The target was the DUF7683 domain-containing protein from Pseudomonas.

Target sequence: MKHLIYVVPAGSENISTEIPLNLKAADLLPIMGWEDEHECVYDYLLTPQQIEGIENLTSLVFPKNASLYLACDA

Starting minibinder sequence: MIIFTQRGYTVKLVEKDGQVRAHLYDKNGNEAIIVRFDGPRIINPEVVVTDEVIRIRVLDEVSDVPIRLIERQNQ

In silico complex, binder last:
């Protein structure tokens, strides 16, 4: 399972960039509020609180004028 | 293609990158979740909303998305 963030700039329908995360599904459970690790299979439009949580776990800084989706590649 | 459900959830189906993708929106119209299907075309789509899940069928492929996940994304 490979977790990543898709970046979709404001006003675009296309993904401009993909940011791999060196995290496991278990690391994301408290941020995403998942009850089961299998809930990671969907793409999620991240809230500001979820973005902050991932930034804190990874020490990354994500673009602010974009929609960020958390995705999972098998 | 946009499907409006009786419970106020919306499912938008698009063909993109060789897949069908279902964009799920909450009752307020805010996007929450995208479900990916393997097939490249929107064929015989069905959406059923129960108390617990939104079931999306595209041809022979079915995905049940818990409603609590959709609601949680926009709280």
């Amino acid at each position: 399972m490979k977790h990543l963030i898709y970046v979709v700039p404001a006003g675009s329908e296309n993904i401009s960039t993909e940011i791999p995360l060196n995290l496991k599904a278990a690391d994301l459970l408290p941020i995403m509020g998942w009850e089961d690790e299998h809930e990671c299979v969907y793409d999620y439009l991240l809230t500001p609180q979820q973005i902050e949580g991932i930034e804190n776990l990874t020490s990354l800084v994500f673009p602010k004028n974009a929609s960020l989706y958390l995705a999972c590649d098998a | 293609m946009i499907i409006f459900t009786q419970r106020g959830y919306t499912v938008k189906l698009v063909e993109k990158d060789g897949q069908v993708r279902a964009h799920l929106y909450d009752k307020n119209g805010n996007e929450a979740i995208i479900v990916r299907f393997d097939g490249p075309r929107i064929i015989n789509p069905e959406v059923v909303v129960t108390d617990e899940v939104i079931r999306i069928r595209v041809l022979d492929e079915v995905s049940d998305v818990p409603i609590r996940l959709i609601e949680r994304q926009n709280q």

All structures were computer models, and every effect on binding was predicted by evaluating those modelled interfaces rather than measured.

## Mutant 1: I33P+R36L+L69K

With I33P+R36L+L69K, predicted affinity was far lower than for the starting design, the first baseline. In the binder's fourth strand, I33 had rested against target Y42 and Y44, and R36 had formed a salt bridge with target D43. In its helix, L69 had lain against target E39 and Y42. The mutant could not be placed reliably on the target. Proline can disrupt a strand, leucine cannot pair with a charge, and lysine suits nonpolar packing poorly, so any of them might have been responsible.

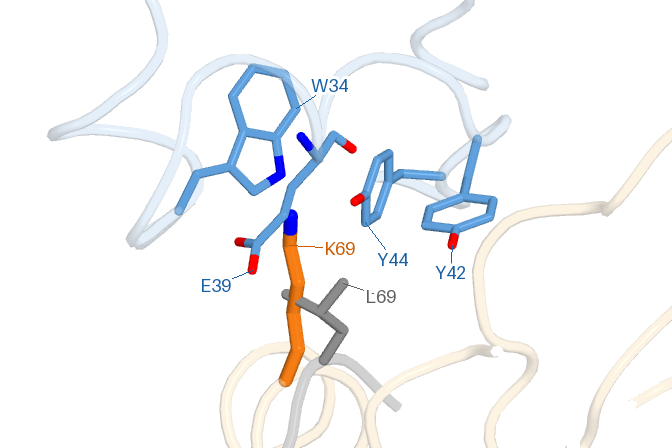
L69K is overlaid on the baseline pose near target W34, E39, Y42 and Y44, with the old side chain gray, the new one orange and target residues blue. Only one of the repeated predictions is pictured each time, with dashes for its possible hydrogen bonds; only those that persist from model to model count as bonds in the text.

## Mutant 2: R68F+L69I+Q73S

The helix substitutions R68F+L69I+Q73S came out far behind in the prediction. Binder R68 had formed salt bridges with target E35 and E39, while binder Q73 had leaned on target Y44 and hydrogen-bonded to Q50 and the L45 backbone. No dependable complex emerged. Losing the charge, reshaping the leucine and shortening the glutamine were all plausible costs.

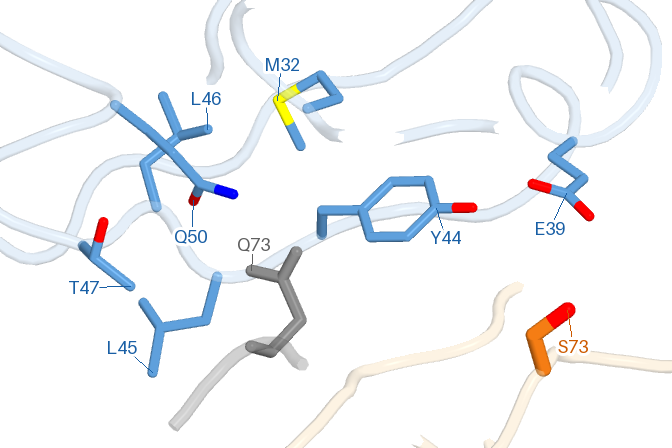
Q73S is overlaid on the baseline pose, with target residues including Y44, L45 and Q50.

## Mutant 3: R36E+R68M+L69D

Predicted binding was greatly reduced by R36E+R68M+L69D. The original residues had faced target D43, E35 and E39, all acidic. Removing arginines while adding carboxylates probably turned attraction into repulsion, although the mutant's placement was too uncertain to show this.

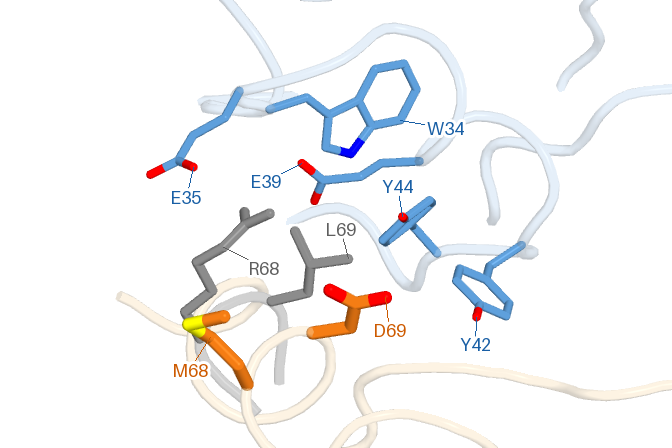
L69D and R68M are shown with target W34, E35, E39, Y42 and Y44.

## Mutant 4: E31N

E31N, in a binder loop, was predicted to be tolerated, but offered no gain and was not kept. Asparagine preserved the hydrogen bond to target Y69 without glutamate's packing against that residue. Binder R72 also stopped resting on target G33, and binder Q73 lost its bond to target Q50. A negative charge at position 31 appeared dispensable.

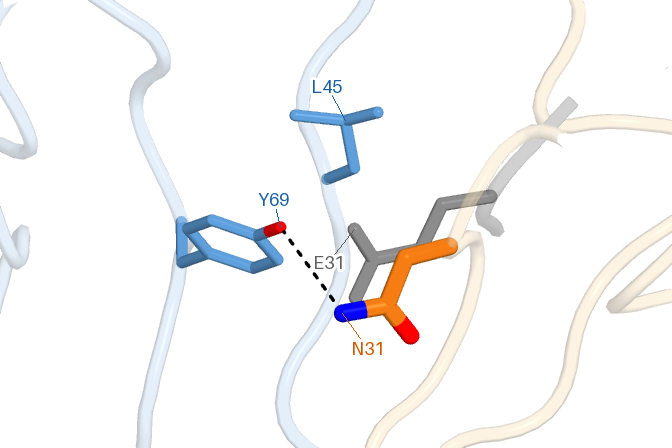
E31N is shown with target L45 and Y69.

## Mutant 5: S63G

S63G ranked far lower than the baseline. This serine, in the binder's seventh strand, had only grazed target Y42, yet the mutant had no reliable binding arrangement. So faint a contact hardly explained the result. Glycine may have loosened the strand that presented binder D64 and V65 to the same tyrosine.

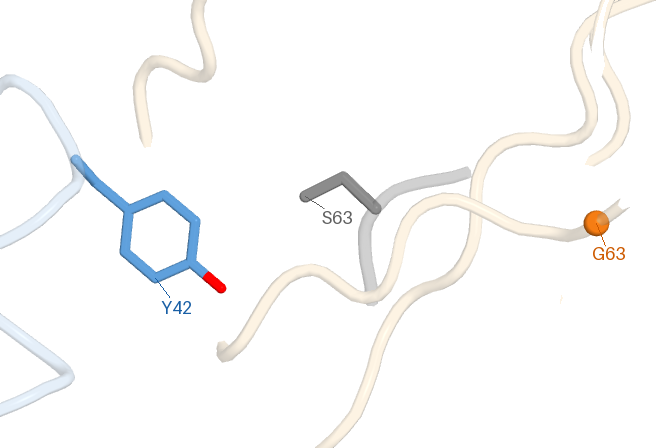
S63G is overlaid on the baseline pose beside target Y42.

## Mutant 6: Q6E+A32R+R68Y

Q6E+A32R+R68Y was predicted to be severely damaging. Binder Q6, in the first strand, had made no lasting contact, but A32 had paired its backbone with target L45, and R68 had engaged target E35 and E39. Tyrosine could not supply those salt bridges. With no trustworthy model of the complex and several simultaneous changes, the individual costs remained unknown.

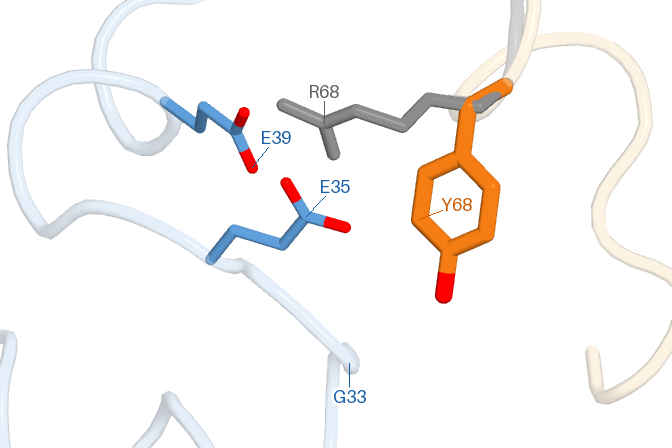
R68Y is overlaid on the baseline pose near target G33, E35 and E39.

## Mutant 7: D64L

Predicted affinity was lower with D64L, in the binder's seventh strand. Both aspartate and leucine hydrogen-bonded through their backbone to target Y42, so the contacts did not explain the decline. The position may simply have suited a polar side chain better.

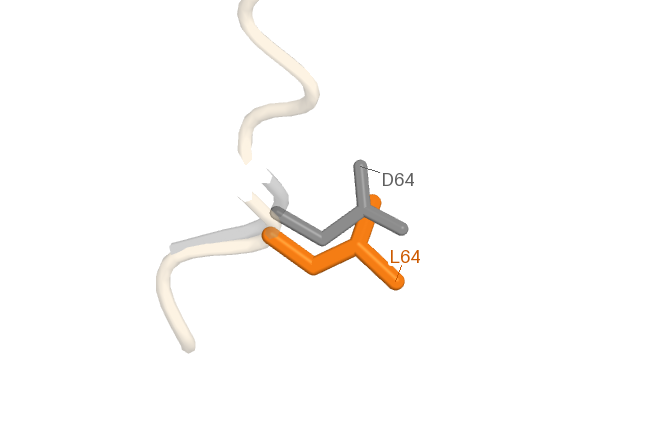
D64L is shown with no target residue near enough to draw.

## Mutant 8: A32R

On its own, A32R came out far behind in the prediction. The alanine, in the binder's fourth strand, had shared a backbone hydrogen bond with target L45, whereas the arginine mutant found no convincing placement. Strand pairing requires a close approach, which a bulky side chain may have hindered. This substitution was enough to produce a loss like that of mutant 6.

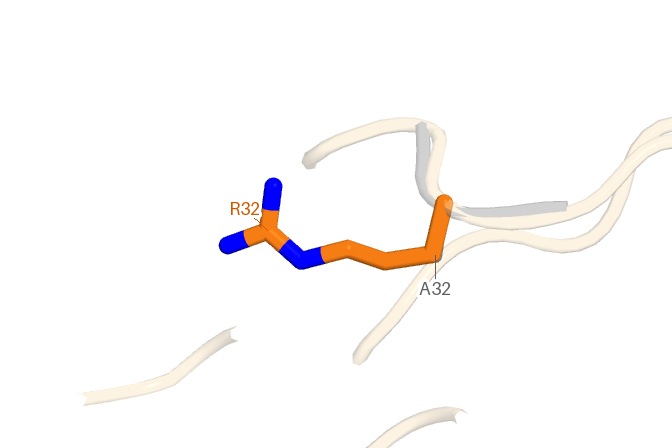
A32R is overlaid on the baseline pose, with no target residue within drawing range.

## Mutant 9: R68V

R68V sharply reduced predicted binding. Arginine had extended from the binder helix to lie along target E35 and pair with both E35 and E39. Valine lacks that reach and charge, and the modelled complex became unreliable. The result suggested that losing R68 had also contributed to the declines of mutants 2, 3 and 6.

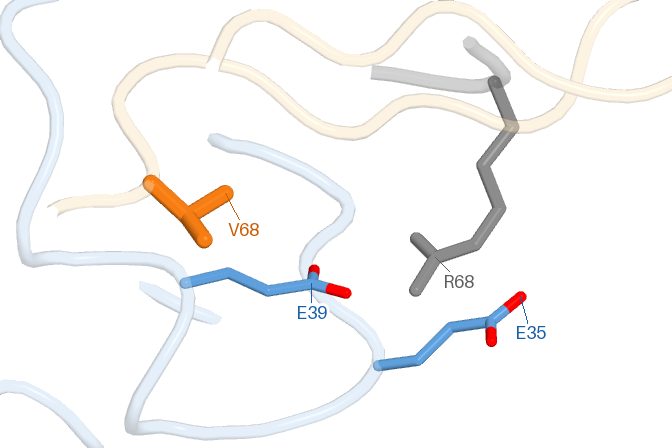
R68V is overlaid on the baseline pose beside target E35 and E39.

## Mutant 10: E31Y

The loop substitution E31Y ranked lower than the baseline, which was still the starting design. Glutamate had both packed against and hydrogen-bonded to target Y69, while tyrosine did neither and merely brushed target L45. Unlike the smaller asparagine, the aromatic ring apparently could not fit in a way that maintained contact with Y69.

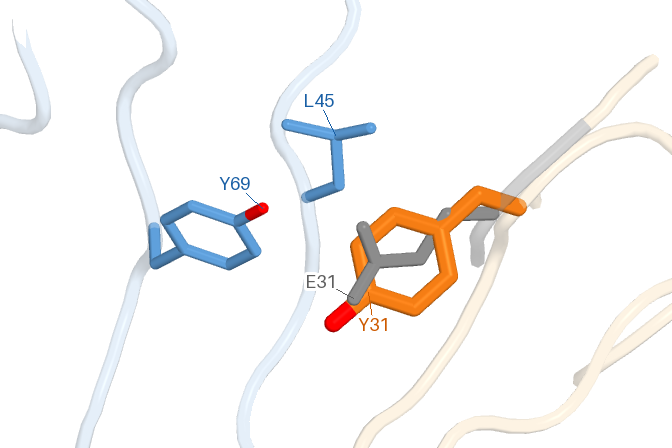
E31Y is shown with target L45 and Y69.

## Mutant 11: R72Q

The helix substitution R72Q came out ahead in the prediction and became the baseline. Arginine had rested on target G33 and hydrogen-bonded to its backbone. Glutamine kept both interactions and added a bond to the backbone of target M32. A shorter, neutral amide, able to donate and accept hydrogen bonds, may have matched this stretch of backbone better.

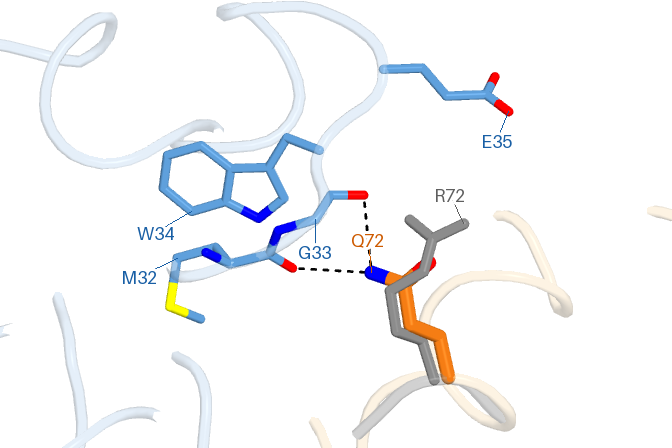
R72Q is shown with target M32, G33, W34 and E35.

## Mutant 12: M1P+L59G+Q73L

Against the new baseline, M1P+L59G+Q73L had lower predicted affinity. Binder loop positions 1 and 59 had no persistent target contact before or after. Leucine at 73 gave up glutamine's interactions with target Y44, L45 and Q50. Hydrogen bonds also disappeared between binder K16 and target N14, and between binder Q72 and target M32 and G33. Q73L was a natural suspect, since its side chain cannot hydrogen-bond, but it was not tested alone.

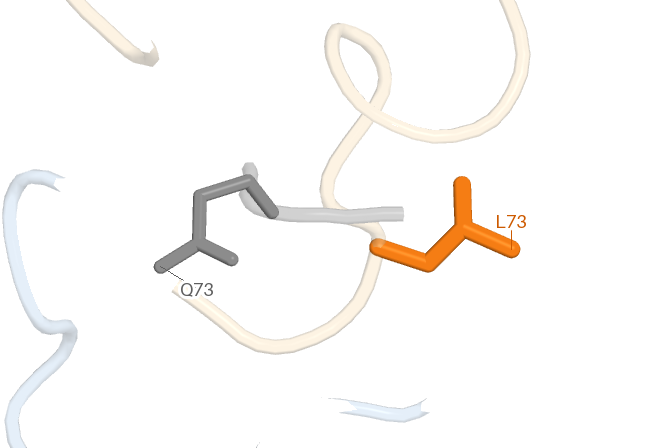
Q73L is shown with the old binder overlaid on the new pose and no target residue near enough to draw.

## Mutant 13: I2V

Predicted binding was essentially unchanged by I2V, which was not carried forward. Neither residue at this position in the binder's first strand consistently touched the target. Valine retains isoleucine's branched, strand-favoring shape, which probably made the exchange easy to accommodate.

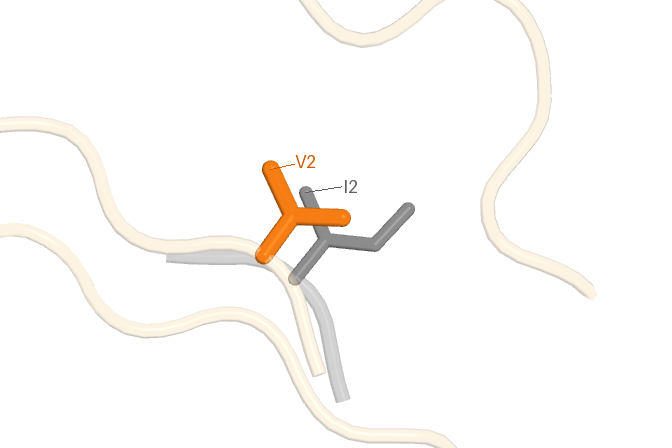
I2V is shown with no target residue within drawing range.

## Mutant 14: Q19R

Q19R, in the binder's third strand, was predicted to be strongly damaging. Neither glutamine nor arginine held a contact with the target, although nearby binder K16 lost its hydrogen bond to target N14. That indirect change did not clearly account for so large a decline.

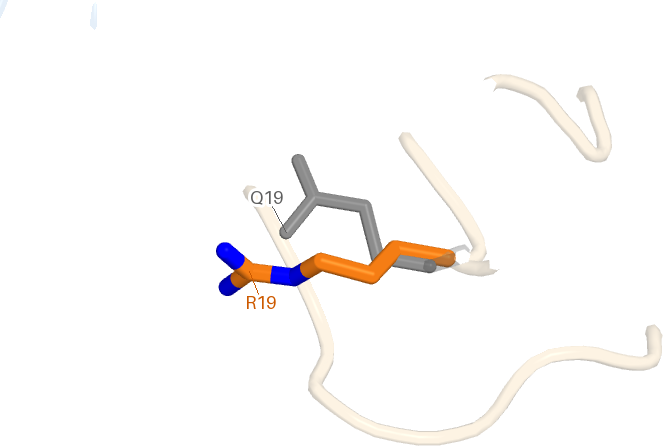
Q19R is shown with no target residue close enough to include.

## Mutant 15: E31L

E31L ranked about level with the baseline and was not adopted. Leucine lost the hydrogen bond to target Y69 but still lay against it, the reverse of what asparagine had done. Together with E31Y, these mutants suggested that binder position 31 needed some contact with Y69, and that either packing or hydrogen bonding could serve.

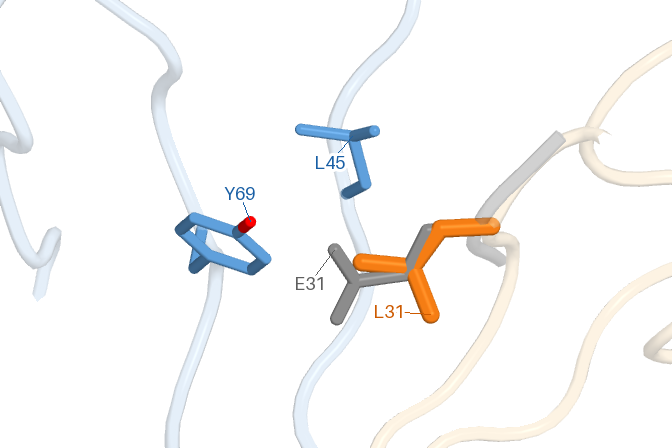
E31L is shown with target L45 and Y69.

## Mutant 16: Q19R+I34M+G39L

Predicted affinity was higher with Q19R+I34M+G39L, and all three substitutions entered the baseline. In the binder's fourth strand, M34 retained isoleucine's backbone pairing with target D43 and its packing against D43 and Y69. Binder position 19 and loop position 39 still made no sustained contact. Elsewhere, binder E31 settled against target L45, binder V35 left target Y42, and binder Q72 lost its bond to target M32.

Flexible methionine may have allowed a better fit, but no substitution could be credited individually. Q19R had ranked far lower alone, so its effect was apparently offset or altered by the others.

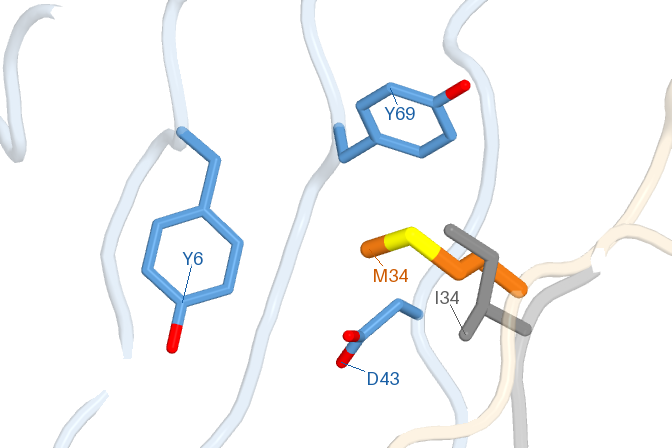
I34M is shown with target Y6, D43 and Y69.

## Mutant 17: N74L

N74L came out behind in the prediction. Asparagine, in the loop after the binder helix, had lightly touched target T47, whereas leucine had no regular partner. Binder Q72 regained its bond to the target M32 backbone despite the decline. Leaving a nonpolar side chain exposed may have been costly, but the contacts offered little explanation.

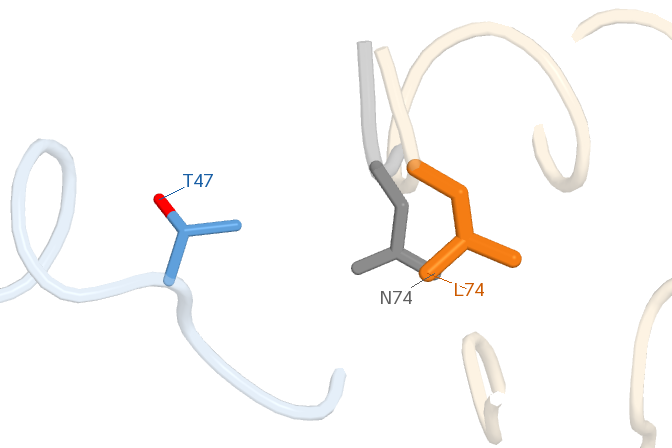
N74L is shown with target T47.

## Mutant 18: M1P

M1P alone improved predicted binding and joined the baseline. Neither residue at the binder's amino terminus engaged the target steadily. Binder Q72 recovered its bond to the target M32 backbone, but that had also happened in the lower-ranking mutant 17, so the cause of the gain remained unclear. The earlier appearance of M1P in mutant 12 illustrated how a combination can rank lower while containing a substitution that helps in another setting.

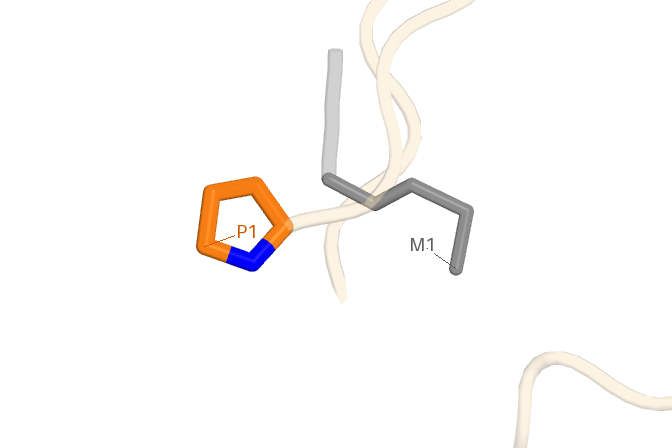
M1P is shown with no target residue near enough to draw.

## Mutant 19: L69R

L69R ranked far lower and was discarded. Leucine in the binder helix had nestled against target E39 and Y42. Arginine stayed against E39 and formed a salt bridge with it, but lost Y42. Binder R68 also lost its packing against target E35, and binder Q72 its bonds to the target M32 and G33 backbone. The new charge pair apparently could not compensate for disturbing the fit along the helix.

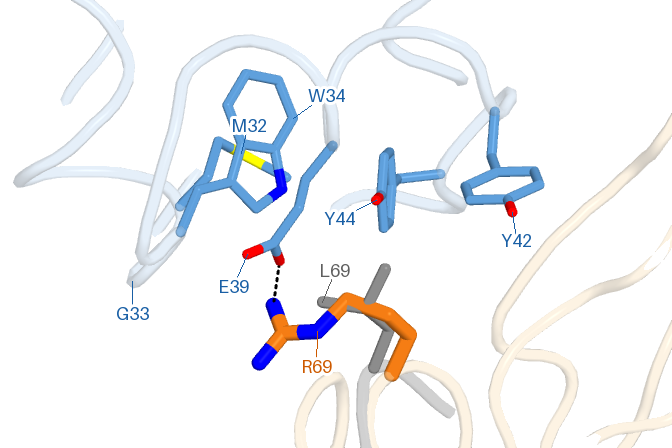
L69R is shown with target residues including M32, G33, E39 and Y42.

## The resulting design and the target's preferences

The best design was mutant 18, which carried M1P+Q19R+I34M+G39L+R72Q relative to the start. It ranked far higher than the starting design, and its interface was predicted with confidence.

Final sequence: PIIFTQRGYTVKLVEKDGRVRAHLYDKNGNEAIMVRFDLPRIINPEVVVTDEVIRIRVLDEVSDVPIRLIEQQNQ

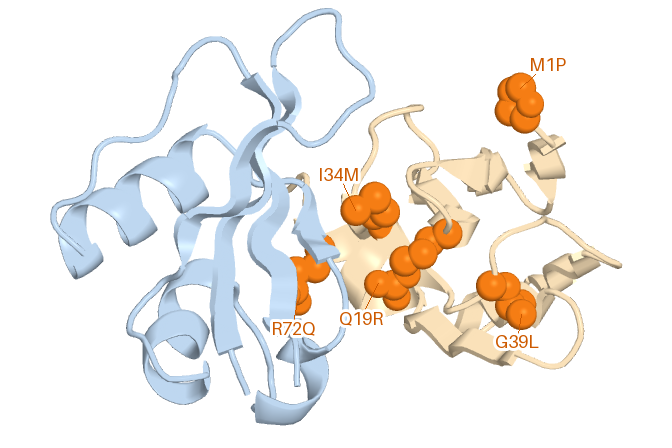
The whole final complex is shown with the target pale blue, the binder pale orange and side chains that differ from the start as orange spheres.

The predictions favored a binder strand paired with the target's backbone, joining binder A32 to target L45 and binder M34 to target D43. Small alanine was strongly preferred to arginine at binder position 32. Beside this pairing, nonpolar binder I33, V65, P66 and L69 gathered around target Y42, with I33 also reaching Y44. Target Y69 met binder M34 and position 31, where glutamate, asparagine and leucine all appeared acceptable.

Around this center, the favored design matched acidic target residues with positive side chains: binder R68 with E35 and E39, binder R36 with D43 and D73, and binder K16 with E13. Of these, only R68 was tested by a single substitution. Glutamine suited the end of the binder helix, where Q72 bonded to the target M32 and G33 backbone, and Q73 to target Q50 and the L45 backbone.

The predictions argued against removing R68 or giving the binder arginine at 32 or 69, tyrosine at 31, glycine at 63, or leucine at 64 or 74. Positions outside the interface, such as 1 and 19, had to be judged in context. Overall, they favored preserving the strand pairing and the nonpolar cover over target Y42, with positive charges placed where they could reach acidic partners without disturbing either.